# Shaping a nanobody against a KTSC domain-containing protein

Our target was a KTSC domain-containing protein from the bacterium Mucilaginibacter.

Target sequence: MAPIKMHPYGKLGHDSGVVAYAFDKTSILLVFRDDHYYLYNSDKPGLQHVKKMIALAKKGEGLSTYISQHEDVRNNYKDRWTKSDFAEDLL

Its site combined the N-terminal loop, M1 to I4, with strand residues including A22 to D24, S27 to L29, L39 and K78 to W81, and a stretch near the C-terminus. The binder was a 118-residue nanobody, numbered sequentially rather than by an antibody scheme.

Starting design: QVQLQESGGGLVQPGGSLRLSCIASGRTSSISDMGWFRQVPGKERTFVSGIRWSSGSTYYVNSVKGRFTISRDRAKNTVYLQMNSLKPEDTAVYYCAARTDYFGRLYWGQGTQVTVSS

This is the structural model for those sequences.
């Protein structure tokens, strides 16, 4: 598989279950400390949310709060899986 | 959403060659990359080789560099693994993998046995 560049997520807020993220112009992948992966893209929840989430991820704070405060994001991810489904493509 | 069907495994002598194929079907338009992993009983799957679908960029684990070649046929939604100079330590079940959407989950084939033995 092509390698994925993972970025550590800064924890300036106390609601940070997110430990890492990866992104491009239209997508963000979040890694949570319980080894759950959430994919957000232009299909779900939509590009406007994804751009905001990328900005918050880079800032290192407010991402978990944003997700919890927007129901059209919180339950509207493109896909979710656990580390066992993803283990060999983390480099 | 994506189904993968592998073929080409078998028994070969050390120094021999095999060519694995994997055809993808279903929602193949979102495939971002494909590749091969292998598994020895009692151990976890390990990466062998991968190819980025759009660019054709290739990746190999060090132990197979120079011996294995990954390639793709985009028109057939097929990935190949040419395995040359096979060694007993290459013995494993080989799994095809595809990733959909950049950063998406992996989809897996059923596996094909490769056995290198005299």
């Amino acid at each position: 598989m092509a390698p994925i560049k993972m970025h550590p997520y800064g924890k300036l807020g106390h609601d940070s279950g997110v430990v890492a993220y990866a992104f491009d112009k239209t997508s963000i992948l979040l890694v949570f400390r319980d080894d759950h992966y959430y994919l957000y893209n232009s299909d779900k929840p939509g590009l406007q949310h994804v751009k905001k989430m990328i900005a918050l991820a880079k800032k290192g704070e407010g991402l978990s709060t944003y997700i919890s405060q927007h129901e059209d994001v919180r339950n509207n991810y493109k896909d979710r899986w656990t580390k066992s489904d993803f283990a060999e493509d983390l480099l | 959403q994506v189904q993968l069907q592998e073929s080409g495994g078998g028994l070969v002598q050390p120094g021999g060659s095999l060519r694995l194929s994997c055809i993808a079907s279903g929602r193949t338009s979102s495939i971002s990359d494909m590749g091969w992993f292998r598994q020895v009983p009692g151990k976890e799957r390990t990466f062998v080789s991968g190819i980025r679908w759009s660019s054709g960029s290739t990746y190999y684990v060090n132990s197979v560099k120079g011996r294995f070649t990954i390639s793709r046929d985009r028109a057939k939604n097929t990935v190949y693994l040419q395995m040359n100079s096979l060694k007993p330590e290459d013995t494993a079940v080989y799994y095809c993998a595809a990733r959909t959407d950049y950063f998406g989950r992996l989809y897996w084939g059923q596996g094909t046995q490769v056995t290198v033995s005299s």

At the outset, the binder's D33, F37, F47, R99 and L106 surrounded the target's M1, while CDR3 reached across to the strands. Each mutant was made from the best design so far, the working design, and compared with it. All structures and binding outcomes here were computational estimates, and none was measured.

## 1. Y59M

With Y59M in CDR2, predicted engagement with the target faded. The tyrosine had rested against the target's A2 and P3, whereas methionine met M1 instead, and the binder's R99 traded the target's M1 for L91. A flexible chain was perhaps a poor stand-in for the flat ring, and we kept the starting design.

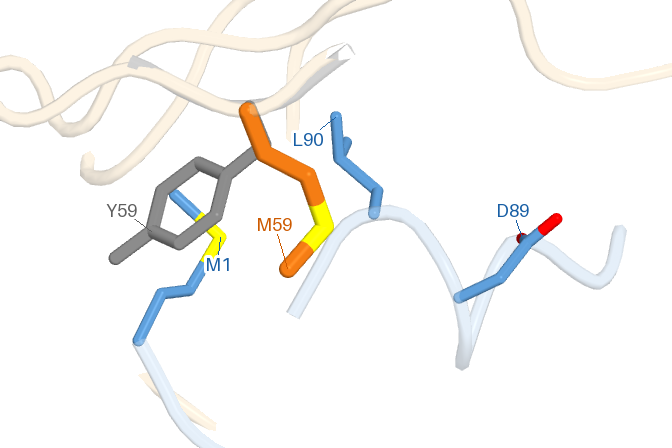
Y59M near the target's M1, D89 and L90, with the old binder laid onto the new pose, the old side chain gray, the new one orange and target residues blue. These views use one predicted model apiece and draw its polar contacts as dashes; some don't hold up in repeat predictions, and the text doesn't count them.

## 2. G35I, A97Y and L106Y

The binder with G35I in CDR1 and A97Y and L106Y in CDR3 was expected to bind far less avidly than the working design. Its G35 and A97 had grazed the target's M1, and L106 had lain against it. The mutant could not be placed reliably. Enlarging all three may have crowded the methionine, though we could not blame any one substitution.

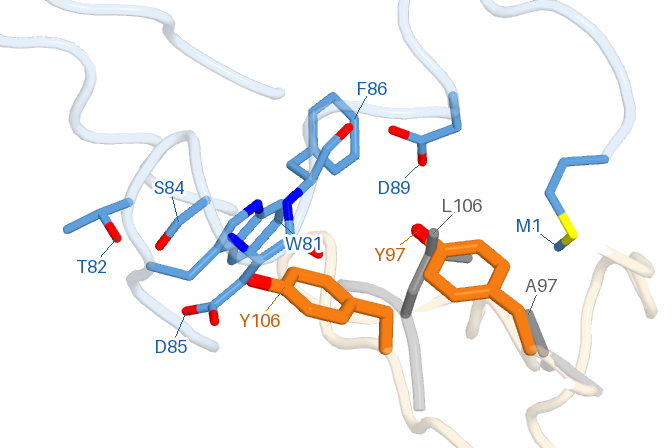
L106Y and A97Y, laid onto the earlier pose, near the target's M1, W81 and F86.

## 3. Y59R

Y59R was predicted to reduce affinity sharply. Tyrosine's contacts with the target's A2 and P3 gave way to an uncertain binding arrangement. Arginine is long and positively charged, plausibly a poor match for those small nonpolar residues and the nearby amino terminus.

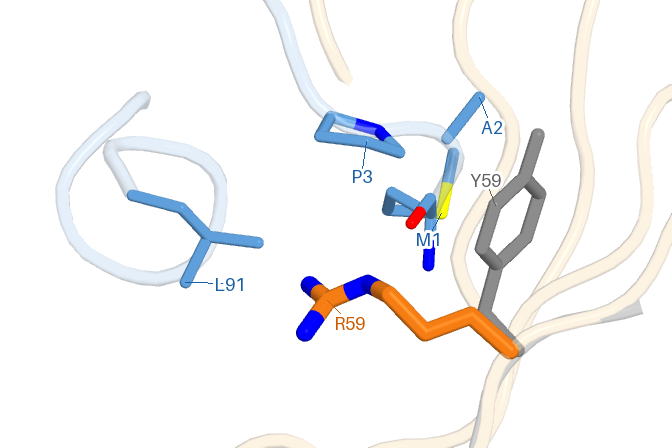
Y59R, laid onto the earlier pose, beside the target's M1, A2 and P3.

## 4. D101T

D101T in CDR3 made predicted binding much weaker. The aspartate had only brushed the target's L39, N41 and K78, yet with threonine no dependable complex emerged. Its negative charge may have complemented that lysine, or it may have helped shape the loop.

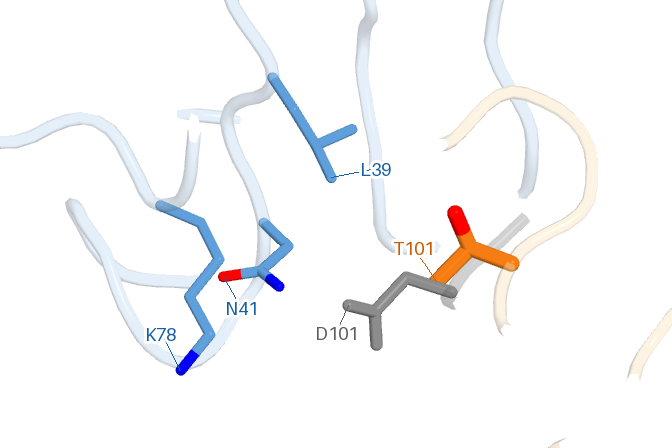
D101T with the target's L39, N41 and K78.

## 5. T100L

In the T100L mutant, the modelled bond with the target was stronger than in the working design. Neither threonine nor leucine at this CDR3 position kept a consistent contact with the target, so the contacts offered no explanation. An effect on the loop's own shape was one possibility. We carried T100L forward.

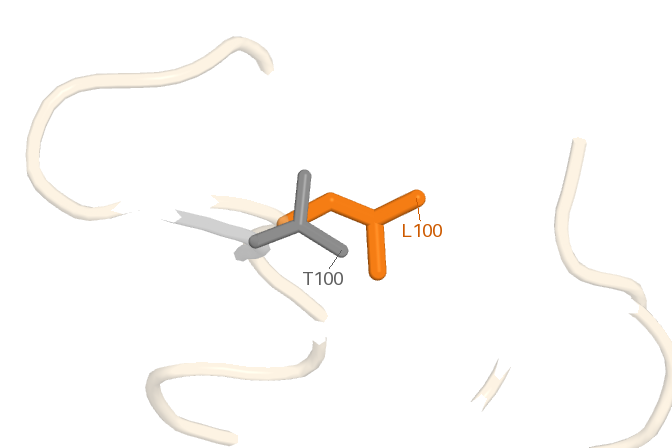
T100L, with no target residue close enough to be drawn.

## 6. Y59E

On this new background, Y59E lowered predicted engagement. Glutamate only skimmed the target's M1 and A2, giving up the ring's snug fit against A2 and P3. The binder's D101 settled against the target's L39, but that apparently did not compensate, and tyrosine stayed.

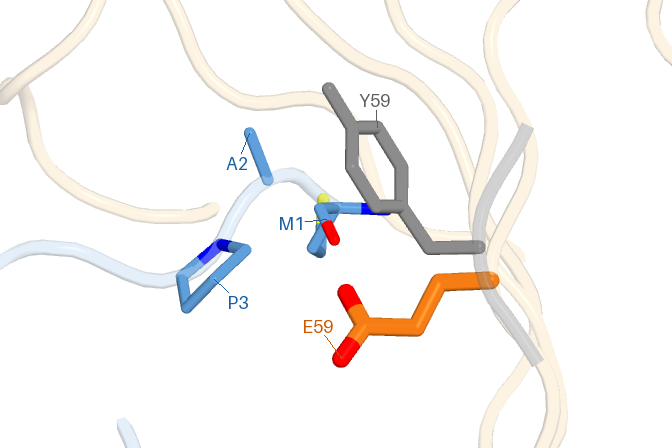
Y59E beside the target's M1, A2 and P3.

## 7. A98E

The binder with A98E in CDR3 was expected to bind less avidly. Both side chains lay at the fringe of the target's M1. Elsewhere, the binder's D33 and R99 gained hydrogen bonds to the backbone of the target's A2, and D101 gained contact with the target's L39. Those gains did not explain the decline; a larger residue may simply have fitted badly at the loop's base.

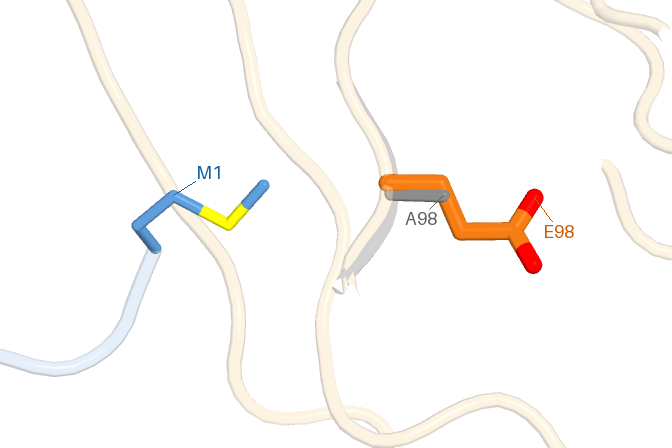
A98E near the target's M1.

## 8. Y59M, D101T and R105W

Together, Y59M, D101T and R105W were predicted to cut affinity heavily, and no trustworthy arrangement was found. In CDR3, R105 had formed a salt bridge with the target's D79, hydrogen-bonded to the backbone of R80 and leaned on W81. Tryptophan could not supply that charge. However, the other two substitutions had each fared poorly alone, so the arginine's share remained unknown.

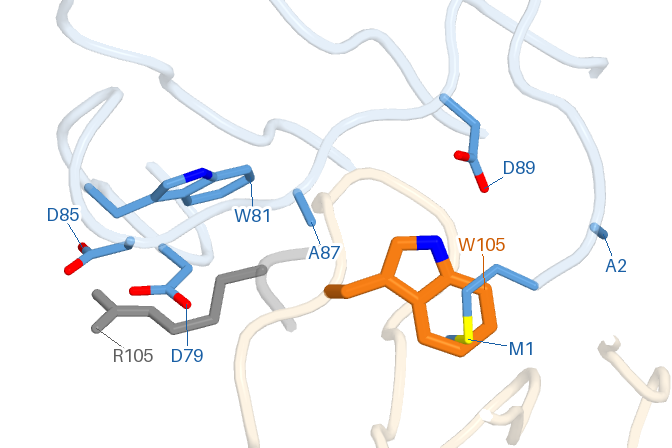
R105W, laid onto the earlier pose, near the target's D79, W81 and D85.

## 9. A98S

A98S made computed binding weaker. Serine, like alanine, hardly reached the target's M1. The binder's M34 gained a backbone-to-backbone hydrogen bond with that methionine, and D101 again met the target's L39, so lost contacts were not the explanation. Since both serine and glutamate fell short, this position seemed to prefer a small nonpolar residue, and we kept alanine.

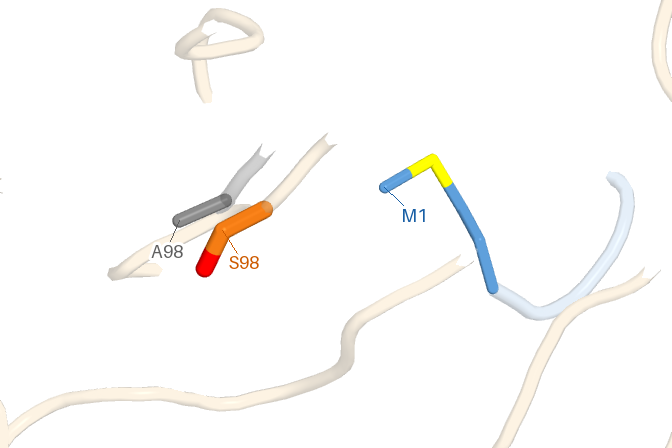
A98S near the target's M1.

## 10. F103L

With F103L in CDR3, the modelled bond was stronger than in the working design. Phenylalanine had covered the target's I4, A22, F23, D24, S27 and L29. Leucine held on to I4, F23, S27 and L29 while releasing A22 and D24.

Meanwhile, the binder's D33 gained a hydrogen bond to the backbone of the target's A2, Y59 reached the target's M1, and R105 reached the target's F86. A smaller hydrophobic side chain may have let the whole binder seat better. F103L joined T100L in the working design.

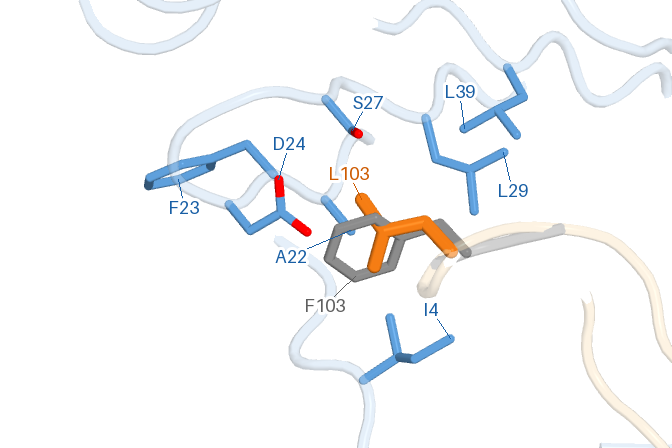
F103L among the target's I4, A22, F23, D24, S27 and L29.

## 11. L106Y

With L106Y alone, predicted engagement weakened. Tyrosine lay against the target's M1, as leucine had, but formed no hydrogen bond. The binder's A97 gained contact with that methionine, R99 bonded to the backbone of the target's A2, and Y102 met the same alanine. In exchange, the binder's D33 lost its bond to A2 and Y59 lost the target's P3. In these surroundings the ring seemed to reshuffle the grip without benefit, so leucine stayed.

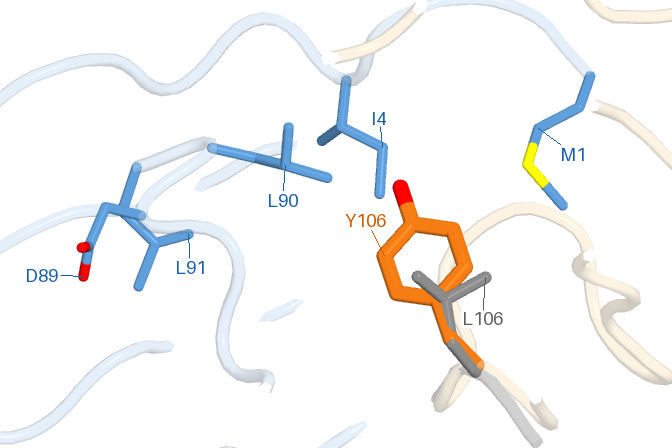
L106Y near the target's M1, I4, L90 and L91.

## 12. D101N, R105K and L106W

The binder with D101N, R105K and L106W was expected to bind far less avidly, and its position on the target was unresolved. Asparagine removed the charge near the target's K78. Lysine kept a positive charge for the target's D79 but lacked arginine's broad hydrogen-bonding group, while tryptophan added bulk beside the target's M1. Any of these could have contributed.

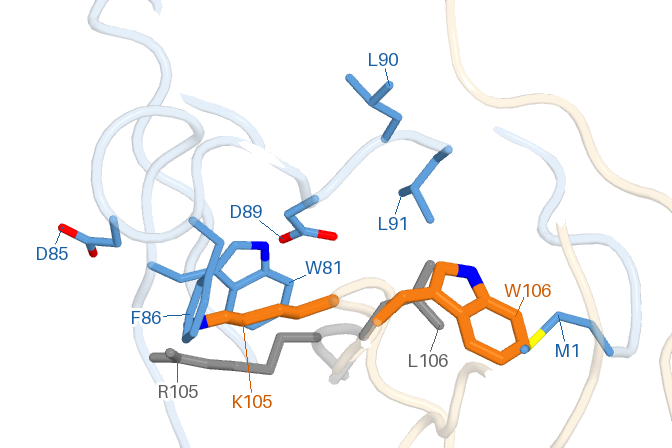
R105K and L106W, laid onto the earlier pose, near the target's M1, W81 and F86.

## 13. L106M

L106M was predicted to reduce affinity. The new side chain still touched the target's M1, but the binder's R105 lost contact with the target's F86. Being hydrophobic was apparently not sufficient here, and the side chain's shape probably mattered too. We left the working design unchanged.

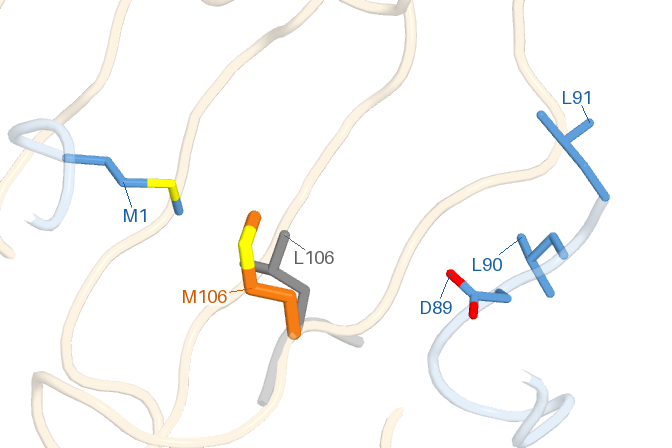
L106M near the target's M1, L90 and L91.

## 14. M34F, G50E and G104L

M34F, G50E and G104L, one in each CDR, made predicted binding much weaker. The binder's M34 and G50 had been at the edge of the target's M1, and G104 had lightly met the target's L39 and W81. No convincing complex formed in the model. Replacing glycines costs both space and backbone freedom, a possible cause that this combination could not isolate.

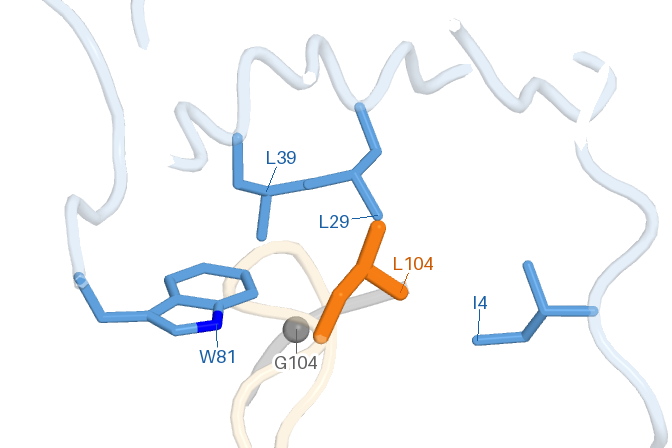
G104L, laid onto the earlier pose, near the target's I4, L29, L39 and W81.

## 15. R52H, Y59F and L103N

With R52H, Y59F and L103N, the modelled bond was far weaker, and the binder had no reliable placement. In CDR2, R52 had only grazed the target's A2, and phenylalanine preserved the ring that Y59 had laid along the target's M1 to P3. Asparagine, however, replaced the leucine nestled among the target's I4, F23, S27 and L29 with a polar amide. That made L103N a reasonable suspect, though it was never tested alone.

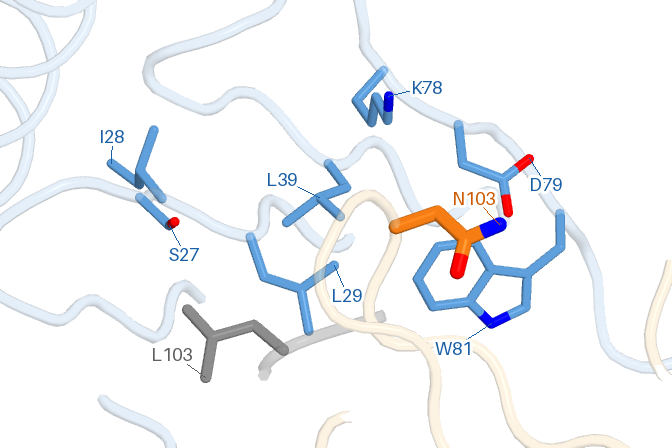
L103N, laid onto the earlier pose, near the target's S27, I28, L29 and L39.

## 16. Y102K

With Y102K in CDR3, predicted engagement remained about steady. Tyrosine had brushed the target's I4 and D24, and lysine brushed D24, S27 and L39 without forming a salt bridge. The contacts that the binder's D33, Y59 and R105 had gained with F103L disappeared, suggesting that they were not essential. With no clear advantage, we kept tyrosine.

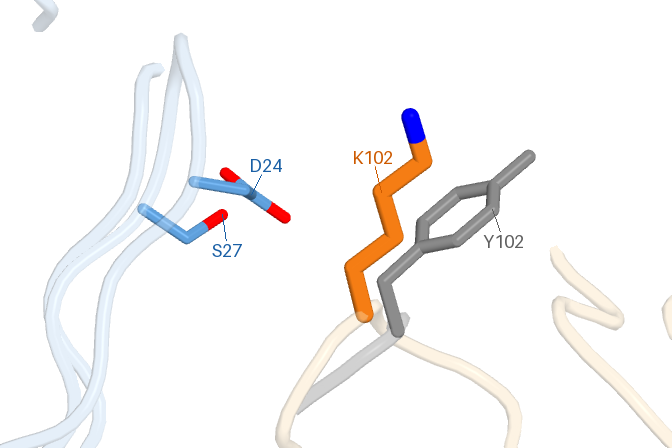
Y102K near the target's D24 and S27.

## 17. R52E, Y59E and L106Y

The binder with R52E, Y59E and L106Y was expected to bind more avidly than the working design, and we kept all three. Its E52 made no lasting target contact, and E59 only skimmed the target's M1 and A2. But Y106 now hydrogen-bonded to the backbone of both those residues while still lying against M1.

The binder's D33 moved its hydrogen bond from the target's A2 to M1, and the framework residues F37 and F47 gained the target's P3 and A2, respectively. The binder's R99 and R105 let go of the target's I4 and F86.

Remember that Y59E and L106Y had each fared worse alone. Perhaps the more acidic CDR2 suited the target's amino terminus and let it settle where tyrosine could bond to it. R52E was never isolated, so the credit belonged to the combination.

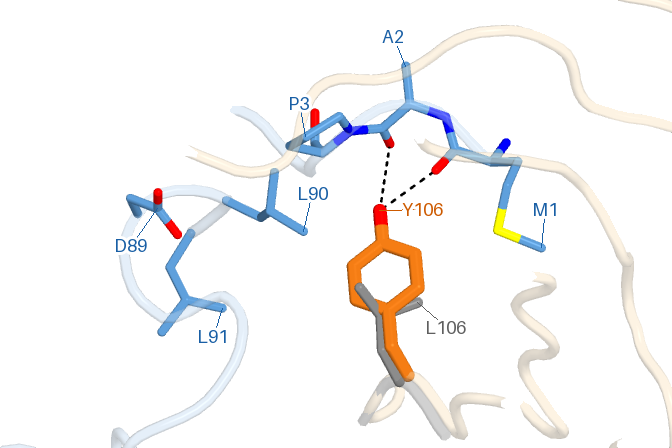
L106Y with the target's M1, A2, P3 and L90.

## What this target wanted

That mutant was the best overall. It carried R52E, Y59E, T100L, F103L and L106Y, had a confidently modelled interface, and was predicted to bind far better than the start.

Final design: QVQLQESGGGLVQPGGSLRLSCIASGRTSSISDMGWFRQVPGKERTFVSGIEWSSGSTEYVNSVKGRFTISRDRAKNTVYLQMNSLKPEDTAVYYCAARLDYLGRYYWGQGTQVTVSS

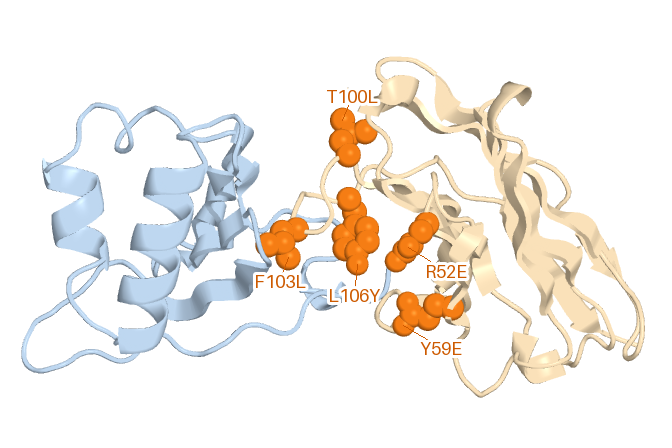
The final complex, with the target pale blue, the binder pale orange and side chains that differ from the start as orange spheres.

The predictions favored, first, a close grip on the target's N-terminus. The binder's aromatic F37 and F47, along with R99, surrounded the target's M1, while D33 and Y106 supplied hydrogen bonds to its backbone. Tyrosine at 106 paid off only alongside glutamates at 52 and 59; otherwise, leucine at 106 and tyrosine at 59 did best.

On the strands, they favored a compact hydrophobic residue at binder position 103, where leucine finally touched the target's I4, A22, F23, S27, I28 and L29. They also favored aspartate at 101, beside the target's L39, and leucine at 100, for reasons the contacts did not reveal. The binder's R105 retained its salt bridge to the target's D79, though it was never replaced alone, and the framework's W108 ended up against the target's F86 and L90. Position 102 tolerated either tyrosine or lysine.

The predictions argued against arginine at binder position 59, threonine at 101, polar residues at 98 and methionine at 106. More tentatively, since these were tested only in combination, they discouraged a polar residue at 103, replacing R105, and adding bulk at G35, G50, A97 or G104.